The target is an exonuclease domain-containing protein from Metazoa.

Target sequence: MADISGSGAEPIFKEQNFDYFLVLDFEATCDDKVQVDPQEIIEFPVLKVNAKTFEVESTFHQYVEPRVHKQLSPFCVELTGIIQDMVDGQQHLEAVLGDFQKWMQDEGLLNEGVKFIFVTCGDWDLKKMLPSQAKYFDIAYPDHMKSWINIKRPFTDVVGQYPKNDMMEMLQKLNIAHTGRHHSGIDDCKNIAKILRGIALKGYCFRCTLSL

Starting binder sequence: MSGHRRLALKVGRWARLEAEKSPEINAENIRARLDAFMASPAYTGDDEETDEEAFQKFLRFLR

Predicted complex (target, then binder):
Amino acid sequence: MADISGSGAEPIFKEQNFDYFLVLDFEATCDDKVQVDPQEIIEFPVLKVNAKTFEVESTFHQYVEPRVHKQLSPFCVELTGIIQDMVDGQQHLEAVLGDFQKWMQDEGLLNEGVKFIFVTCGDWDLKKMLPSQAKYFDIAYPDHMKSWINIKRPFTDVVGQYPKNDMMEMLQKLNIAHTGRHHSGIDDCKNIAKILRGIALKGYCFRCTLSL
Amino acid sequence: MSGHRRLALKVGRWARLEAEKSPEINAENIRARLDAFMASPAYTGDDEETDEEAFQKFLRFLR
């Protein structure tokens, strides 16, 4: 039974099958006039969330320089808030993945017996975006990025309806205030982490929703 | 990128090409119809549905 009195008492969460959740939300090149092909990741944010407290313990955050379509479209800049100066001179995806692996090691996520799983809003980030860019550039990436929780599925389990308006619908229906800039990858991660905690407060035990 | 945004971009690019063929088609009209579609039960936003499948449903909705 979850106790959510809030009178100075710690929230009580159901025991989870993971030690950590890794909340991830990529931003990628896009254009409202033409299909960008290949699409390329330009922001790589990940929040380490403690599965006992549902609090954010650490952040990995890097901008990524695209290789093929180096100039960001005006639409992409307007949508994401990522301007050209933020990606120019940054590492490309393969090197950023290397830095991410090192961050995971430094955070103890790769230590023996530690269990983690990625959390995304929808399937696109890990089902389509990363695999397509990796295939295009012949980049290998770890198997642990090939299983995740699409937060929309747990949301549906507790609320009863799949959130067709994505993150903003979930925040509204869970009575969680939005903070930061919508379509900023890091800010979206923070709001998704709030949704994760909101679902956990309802006594939910999370499980992988899709694997490649 | 969210599924409803990917659909909106796909519809917008399609509409721009159709407007070149038929002046009666315009972005404001198509956006209004897309909003109605997305609000309707025909659009679920389910991640198992591909962007092309959602787009084809939208085209049928226009009829």

All structures and binding changes described here are computed predictions, not laboratory measurements.

## Round 1

The interaction between the target and the R5->Q/G12->A/R13->V/R60->E variant is predicted to benefit. In the binder's first helix, Q5 keeps the hydrogen bond to target H183 and adds packing against it, while A12 reaches target D32, which glycine did not. V13 gives up arginine's hydrogen bonds to target D31 and Q35 and rests against target V34. E60, in the third helix, stays off the interface.

Small nonpolar side chains may fit this target loop well, and alanine favors a helix more than glycine does, but no mutation can be credited alone. This variant becomes the working design.

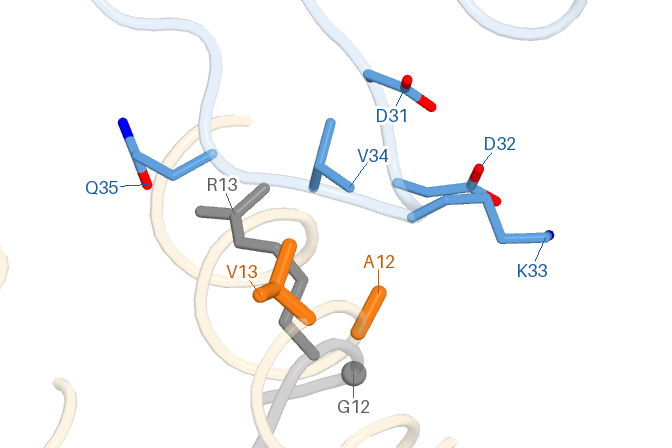
R13->V and G12->A beside target D31 to Q35, with old side chains gray, new ones orange and target residues blue. In every panel, a dashed line is a polar contact in that particular model; the text counts only contacts that most of the models share.

## Round 2

G3->H/R6->W/V13->H/G45->L likely binds far more loosely than the working design, and the variant cannot be placed reliably on the target. Binder R6 lay against target W124, and V13 against target V34. The two glycines only grazed the target, so larger residues there could crowd it or restrict the backbone. Without a trustworthy structure, these remain possibilities.

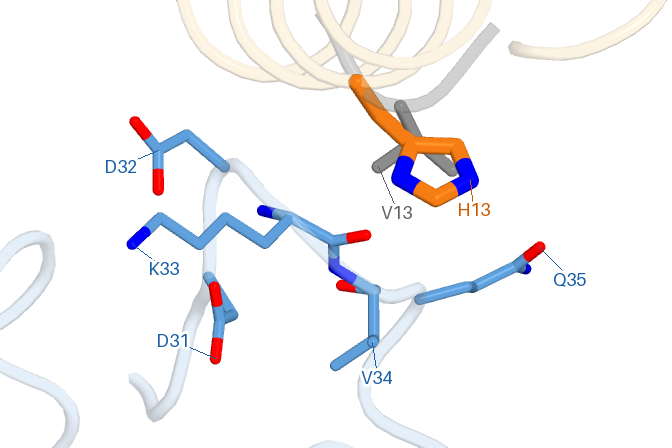
V13->H beside target D31 to Q35.

## Round 3

By the model's reckoning, Q5->H/V13->T/A39->S/D47->Y is a much weaker binder than the working design, with no dependable binding geometry. The most connected residue removed is binder D47, in the loop after the second helix. It formed a salt bridge with target K152 and hydrogen bonds to target N150, Y162 and the D123 backbone. Tyrosine is bulky and uncharged, so it is unlikely to reproduce that network.

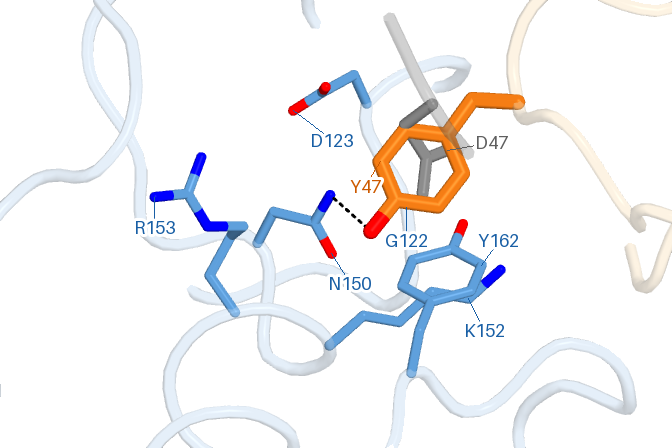
D47->Y among target D123, N150, K152 and Y162.

## Round 4

The complex bearing L9->N/V13->L/Y43->M/T44->K is likely far looser than with the working design, and its arrangement is uncertain. Binder L9 packed against target D32 and F75, and polar asparagine is a poor partner for a phenyl ring. Binder Y43 lay along target K164; methionine removes that aromatic surface, and K44 brings a like charge nearby. Any of these, or the longer side chain at 13, could contribute.

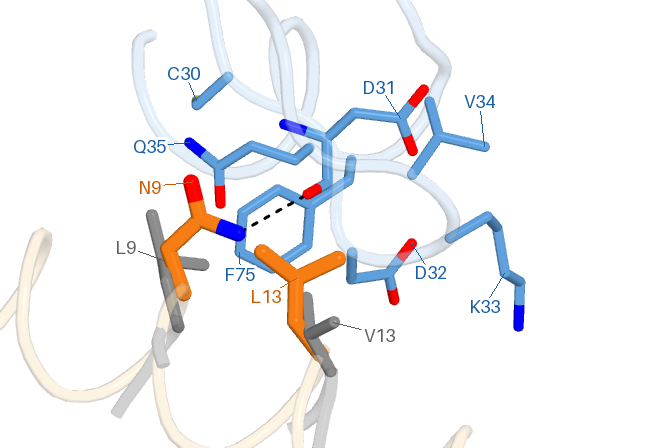
V13->L and L9->N near target D32, V34 and F75.

## Round 5

With M1->D/R6->Y/D47->Q/E48->S, the predicted interaction suffers greatly, and no reliable complex emerges. Binder M1 packed against target C30 and W124, a nonpolar contact that aspartate suits poorly. Arginine at 6 also leaves the same tryptophan. Glutamine at 47 can still form hydrogen bonds, but has no charge to pair with target K152.

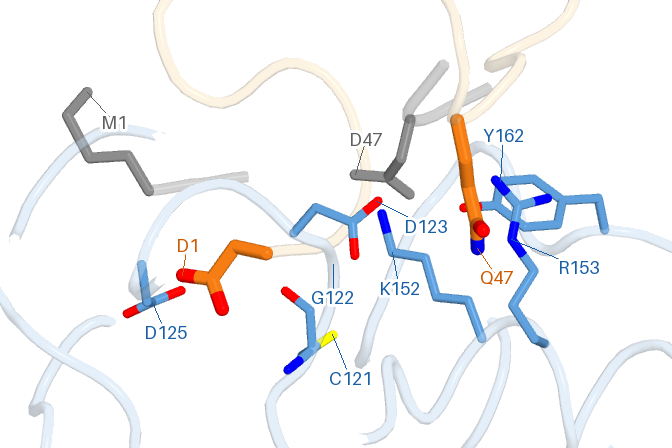
D47->Q and M1->D laid onto the earlier design's pose, with target D123, K152 and Y162.

## Round 6

H4->R/Q5->R/R16->Y/N29->S is likely on par with the working design. In the binder's first helix, R4 hydrogen-bonds to target N165, which histidine hardly reached. R5 keeps the bond to target H183, adds a salt bridge with target E27 and packs against target L79. Y16 still touches target K33 but loses the hydrogen bond to its backbone, and S29 is away from the interface.

Extra contacts need not improve a prediction, perhaps because ordering and desolvating long charged side chains has a cost. The working design stays.

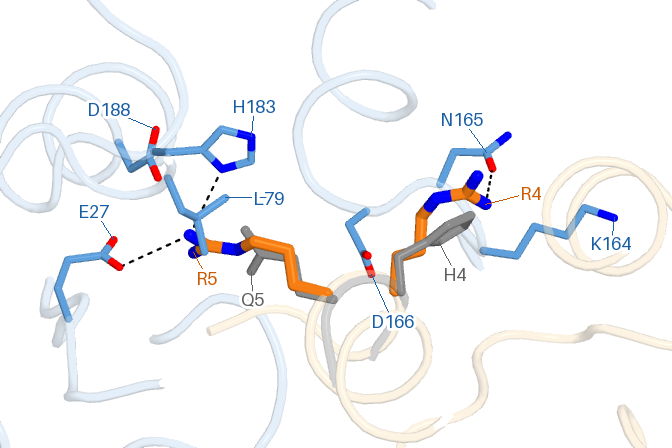
Q5->R and H4->R near target E27, L79, N165 and H183.

## Round 7

The model rates R6->F/R16->E/S40->P/D47->F a much weaker binder and finds no convincing placement. Binder R6 and D47 both give way to nonpolar rings. The backbone of binder S40 was hydrogen-bonded to target K164, and proline may reshape that loop. E16 could in principle pair with target K33, but any such benefit is invisible here.

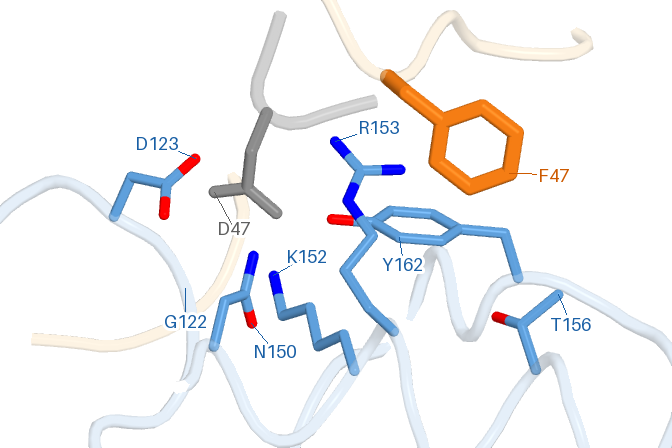
D47->F laid onto the earlier design's pose, near target D123, K152 and Y162.

## Round 8

The complex bearing H4->Q/L9->A/R16->H/M38->F is likely tighter than with the working design. Binder H4 only brushed the target, whereas Q4 hydrogen-bonds to target N165 and the K164 backbone, a natural role for a flexible amide. A9 keeps target F75 and releases D32. H16 stays against target K33 without arginine's hydrogen bond, and F38 preserves a backbone bond to target K164.

The unchanged binder M1 also gains a backbone-to-backbone hydrogen bond with target F26 and packs against target E27 and A28. The smaller residue at 9 may let the helix settle more closely, though its effect is not isolated. All four mutations are carried into the new working design.

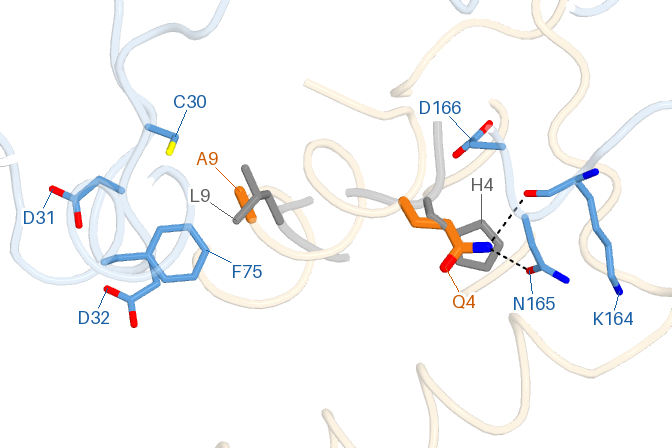
H4->Q and L9->A near target D32, F75, K164 and N165.

## Round 9

The predicted interaction suffers with M1->F/A9->E/A39->L/E48->Q. Binder F1 reaches target L79 but loses target A28 and the backbone bond to F26, suggesting that a rigid ring seats the terminus differently. E9 trades target F75 for C30 and a hydrogen bond to the D31 backbone, bringing its charge toward an acidic stretch. Binder positions 39 and 48 remain marginal, while D47 loses its bond to the target D123 backbone.

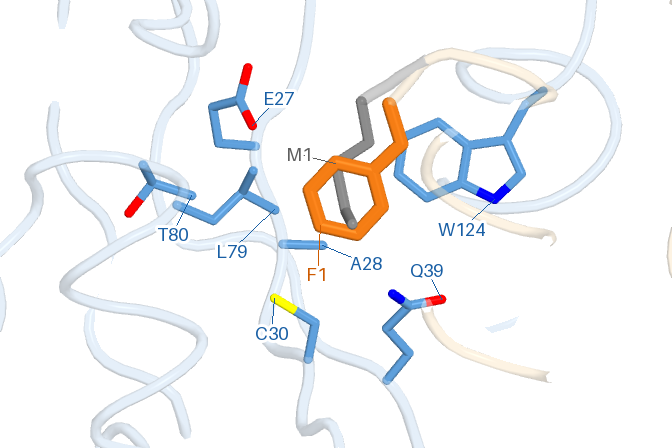
M1->F among target E27, A28, C30, L79 and W124.

## Round 10

Q5->R/A9->P/T44->A/D46->Q likely binds far more loosely than the working design, with no trustworthy structure. Arginine at binder position 5 was tolerated in round 6, and T44 and D46 had only glancing contacts. Suspicion therefore falls on P9: proline lacks the backbone NH that a helix needs, and could distort the segment facing target F75.

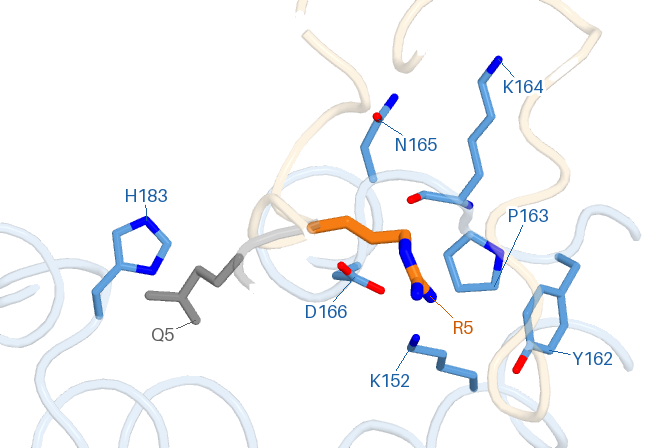
Q5->R laid onto the earlier design's pose, with target K164, N165, D166 and H183.

## Round 11

R6->A/A12->H/Y43->H/G45->A is reckoned a much weaker binder, and where it would sit is unclear. Alanine at 6 removes the long side chain that covered target W124. H12 adds bulk where alanine met target D32, and H43 shrinks the ring beside target K164. Both aromatic and small replacements for binder R6 have now accompanied large predicted losses, though always alongside other mutations.

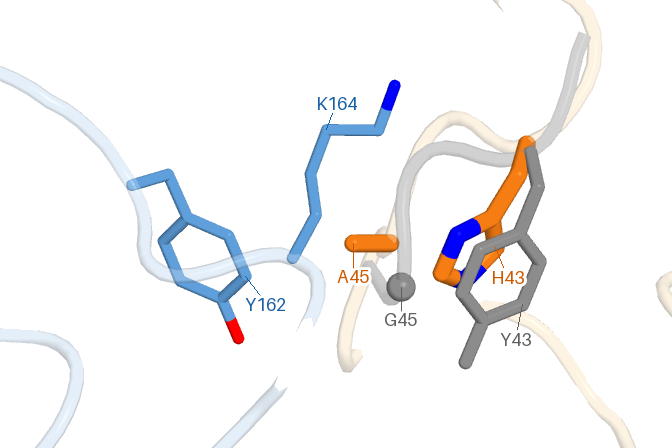
G45->A and Y43->H near target Y162 and K164.

## Round 12

The complex bearing M1->L/G3->A/P41->S/T44->I is likely no different in strength from that of the working design. Binder L1 keeps the backbone bond to target F26 and the packing against A28 and W124, although it loses E27 and C30. An aliphatic substitute thus seems adequate. Binder positions 3, 41 and 44 make little or no contact. Binder Y43 loses its backbone bond to target K164 while D47 gains one to target Y162, possibly compensating. The working design is kept.

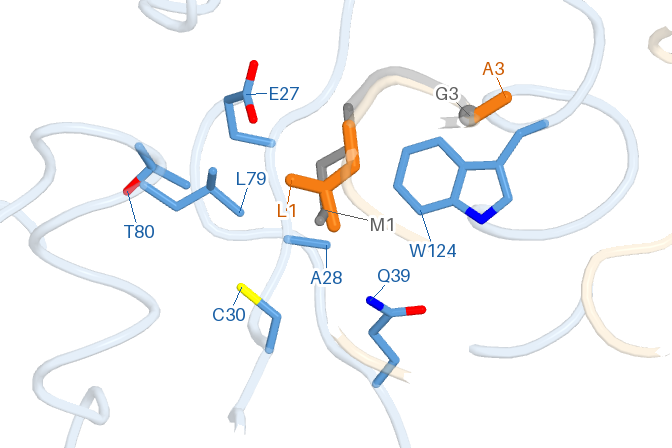
M1->L and G3->A, with target E27, A28, C30 and W124.

## Round 13

With A9->M/V13->L/H16->S/T44->E, the predicted interaction suffers greatly. Binder M9 adds target C30 to its F75 contact. L13 reaches target Q35 but loses D32, including the backbone-to-backbone hydrogen bond that V13 makes in the working design. S16 scarcely reaches target K33, and E44 remains peripheral.

Elsewhere, binder M1 loses target E27 and A28, and D47 loses its bond to the target D123 backbone. One reading is that larger residues at 9 and 13 prop the helix away from its seat.

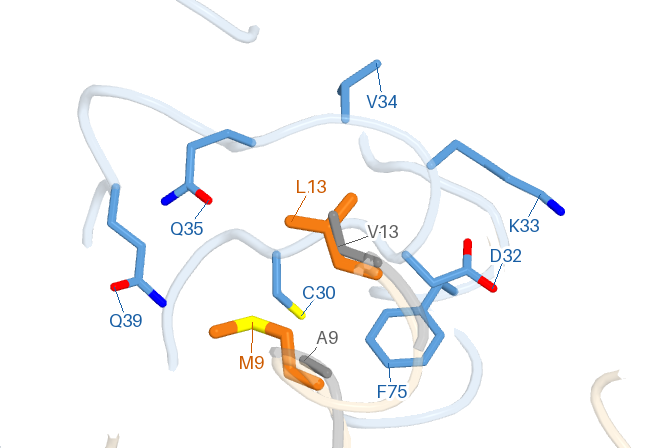
V13->L and A9->M near target C30, D32, V34, Q35 and F75.

## Round 14

S2->V/Q5->F/V13->M/D47->Q is likely a far looser binder than the working design, and its position on the target is unresolved. Binder F5 cannot make glutamine's hydrogen bond to target H183, M13 lengthens a closely fitted side chain, and Q47 removes the charge that paired with target K152. With several sites disturbed together, the loss cannot be assigned to one.

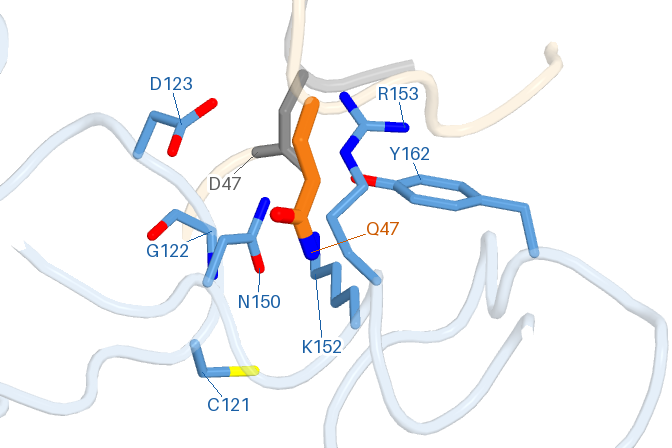
D47->Q laid onto the earlier design's pose, near target D123, K152 and Y162.

## Round 15

By the model's reckoning, M1->S/Q4->H/V13->L/H16->Y binds much more weakly than the working design. Binder S1 retains the backbone bond to target F26 but none of methionine's packing, so that bond alone appears insufficient. H4 keeps target N165 but loses the K164 backbone. L13 again extends to target Q35 and forfeits the backbone bond to D32, and binder D47 again loses its bond to target D123. Y16 still meets target K33, as in round 6, making it a less likely cause.

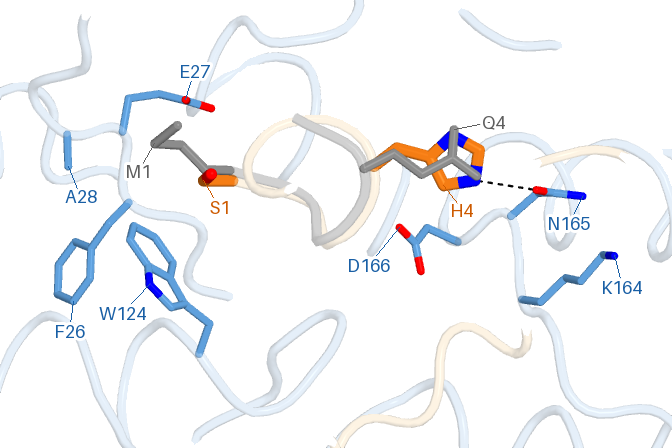
M1->S and Q4->H near target F26, W124, K164 and N165.

## Round 16

The complex bearing S2->R/R6->W/A9->N/D47->L is likely far looser, and no credible arrangement is found. Binder S2 only skimmed target D166, but the other positions met target W124, F75 and K152. Leucine at 47 resembles aspartate in shape yet offers neither its charge nor its side-chain hydrogen bonds, a plausible mismatch for this polar site.

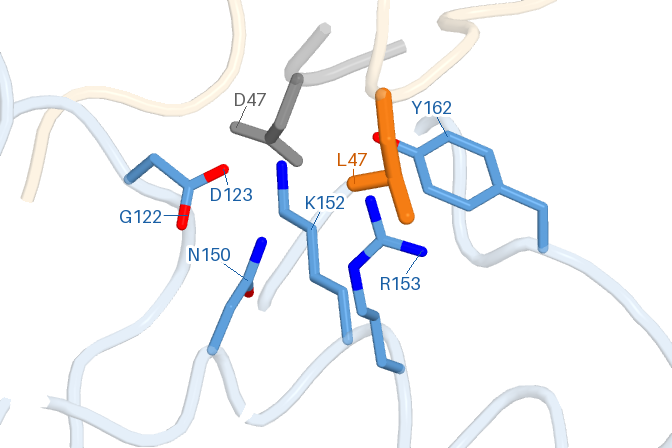
D47->L among target D123, N150, K152 and Y162.

## Round 17

The predicted interaction suffers greatly with M1->F/R6->E/A12->E/V13->L, which cannot be placed with confidence. F1 and L13 have both appeared in earlier variants predicted to be weaker. Binder E6 reverses the charge beside target W124, and E12 puts a carboxylate next to target D32. Repulsion from this acidic region may add to a poor fit.

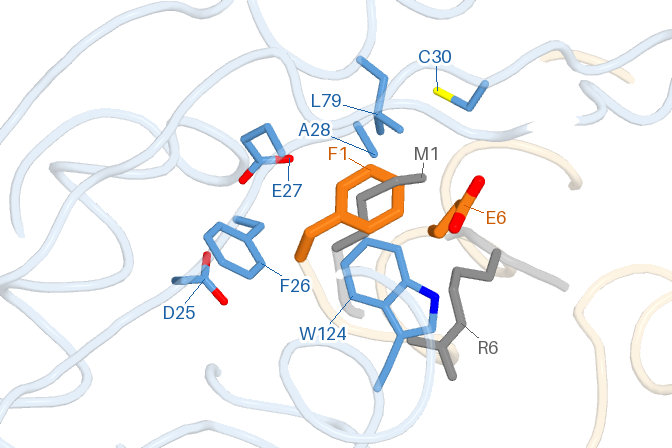
M1->F and R6->E near target D25, E27, C30 and W124.

## What the target favors

The best design is the round 8 variant, predicted to bind more tightly than the start through a confidently modelled interface. It carries H4->Q/R5->Q/L9->A/G12->A/R13->V/R16->H/M38->F/R60->E.

Final binder sequence: MSGQQRLAAKVAVWAHLEAEKSPEINAENIRARLDAFFASPAYTGDDEETDEEAFQKFLEFLR

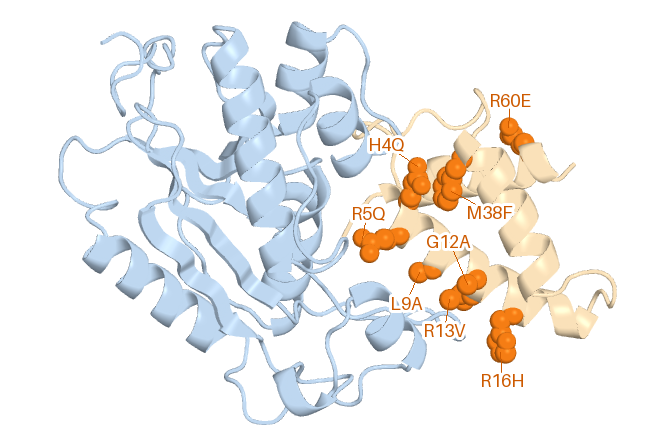
The final complex, with the target pale blue, the binder pale orange and side chains that differ from the start as orange spheres.

The binder's N-terminus and first helix form one anchor. The predictions favor methionine or leucine at 1 against target A28 and W124, and arginine at 6 against W124. Positions 4 and 5 suit hydrogen-bonding residues, glutamine or arginine, facing target N165 and H183. Compact nonpolar residues are favored further along: alanine at 9 against target F75, alanine at 12 against D32, and valine at 13 against D32 to V34. Position 16 accepts several side chains long enough to reach target K33.

The other anchor is the end of the second helix and the following loop. Binder residues 38, 40 and 43 hold target K164 through backbone hydrogen bonds, with Y43 adding packing. Position 47 favors aspartate, which pairs with target K152 and bonds to Y162 and the D123 backbone despite that residue's like charge.

Since mutations always came in groups, individual preferences are inferences. The predictions argue against replacing binder R6 or D47, swapping V13 for a larger or polar residue, putting a polar or aromatic residue at 1, placing acidic side chains beside target D31 and D32, and introducing proline into either anchor.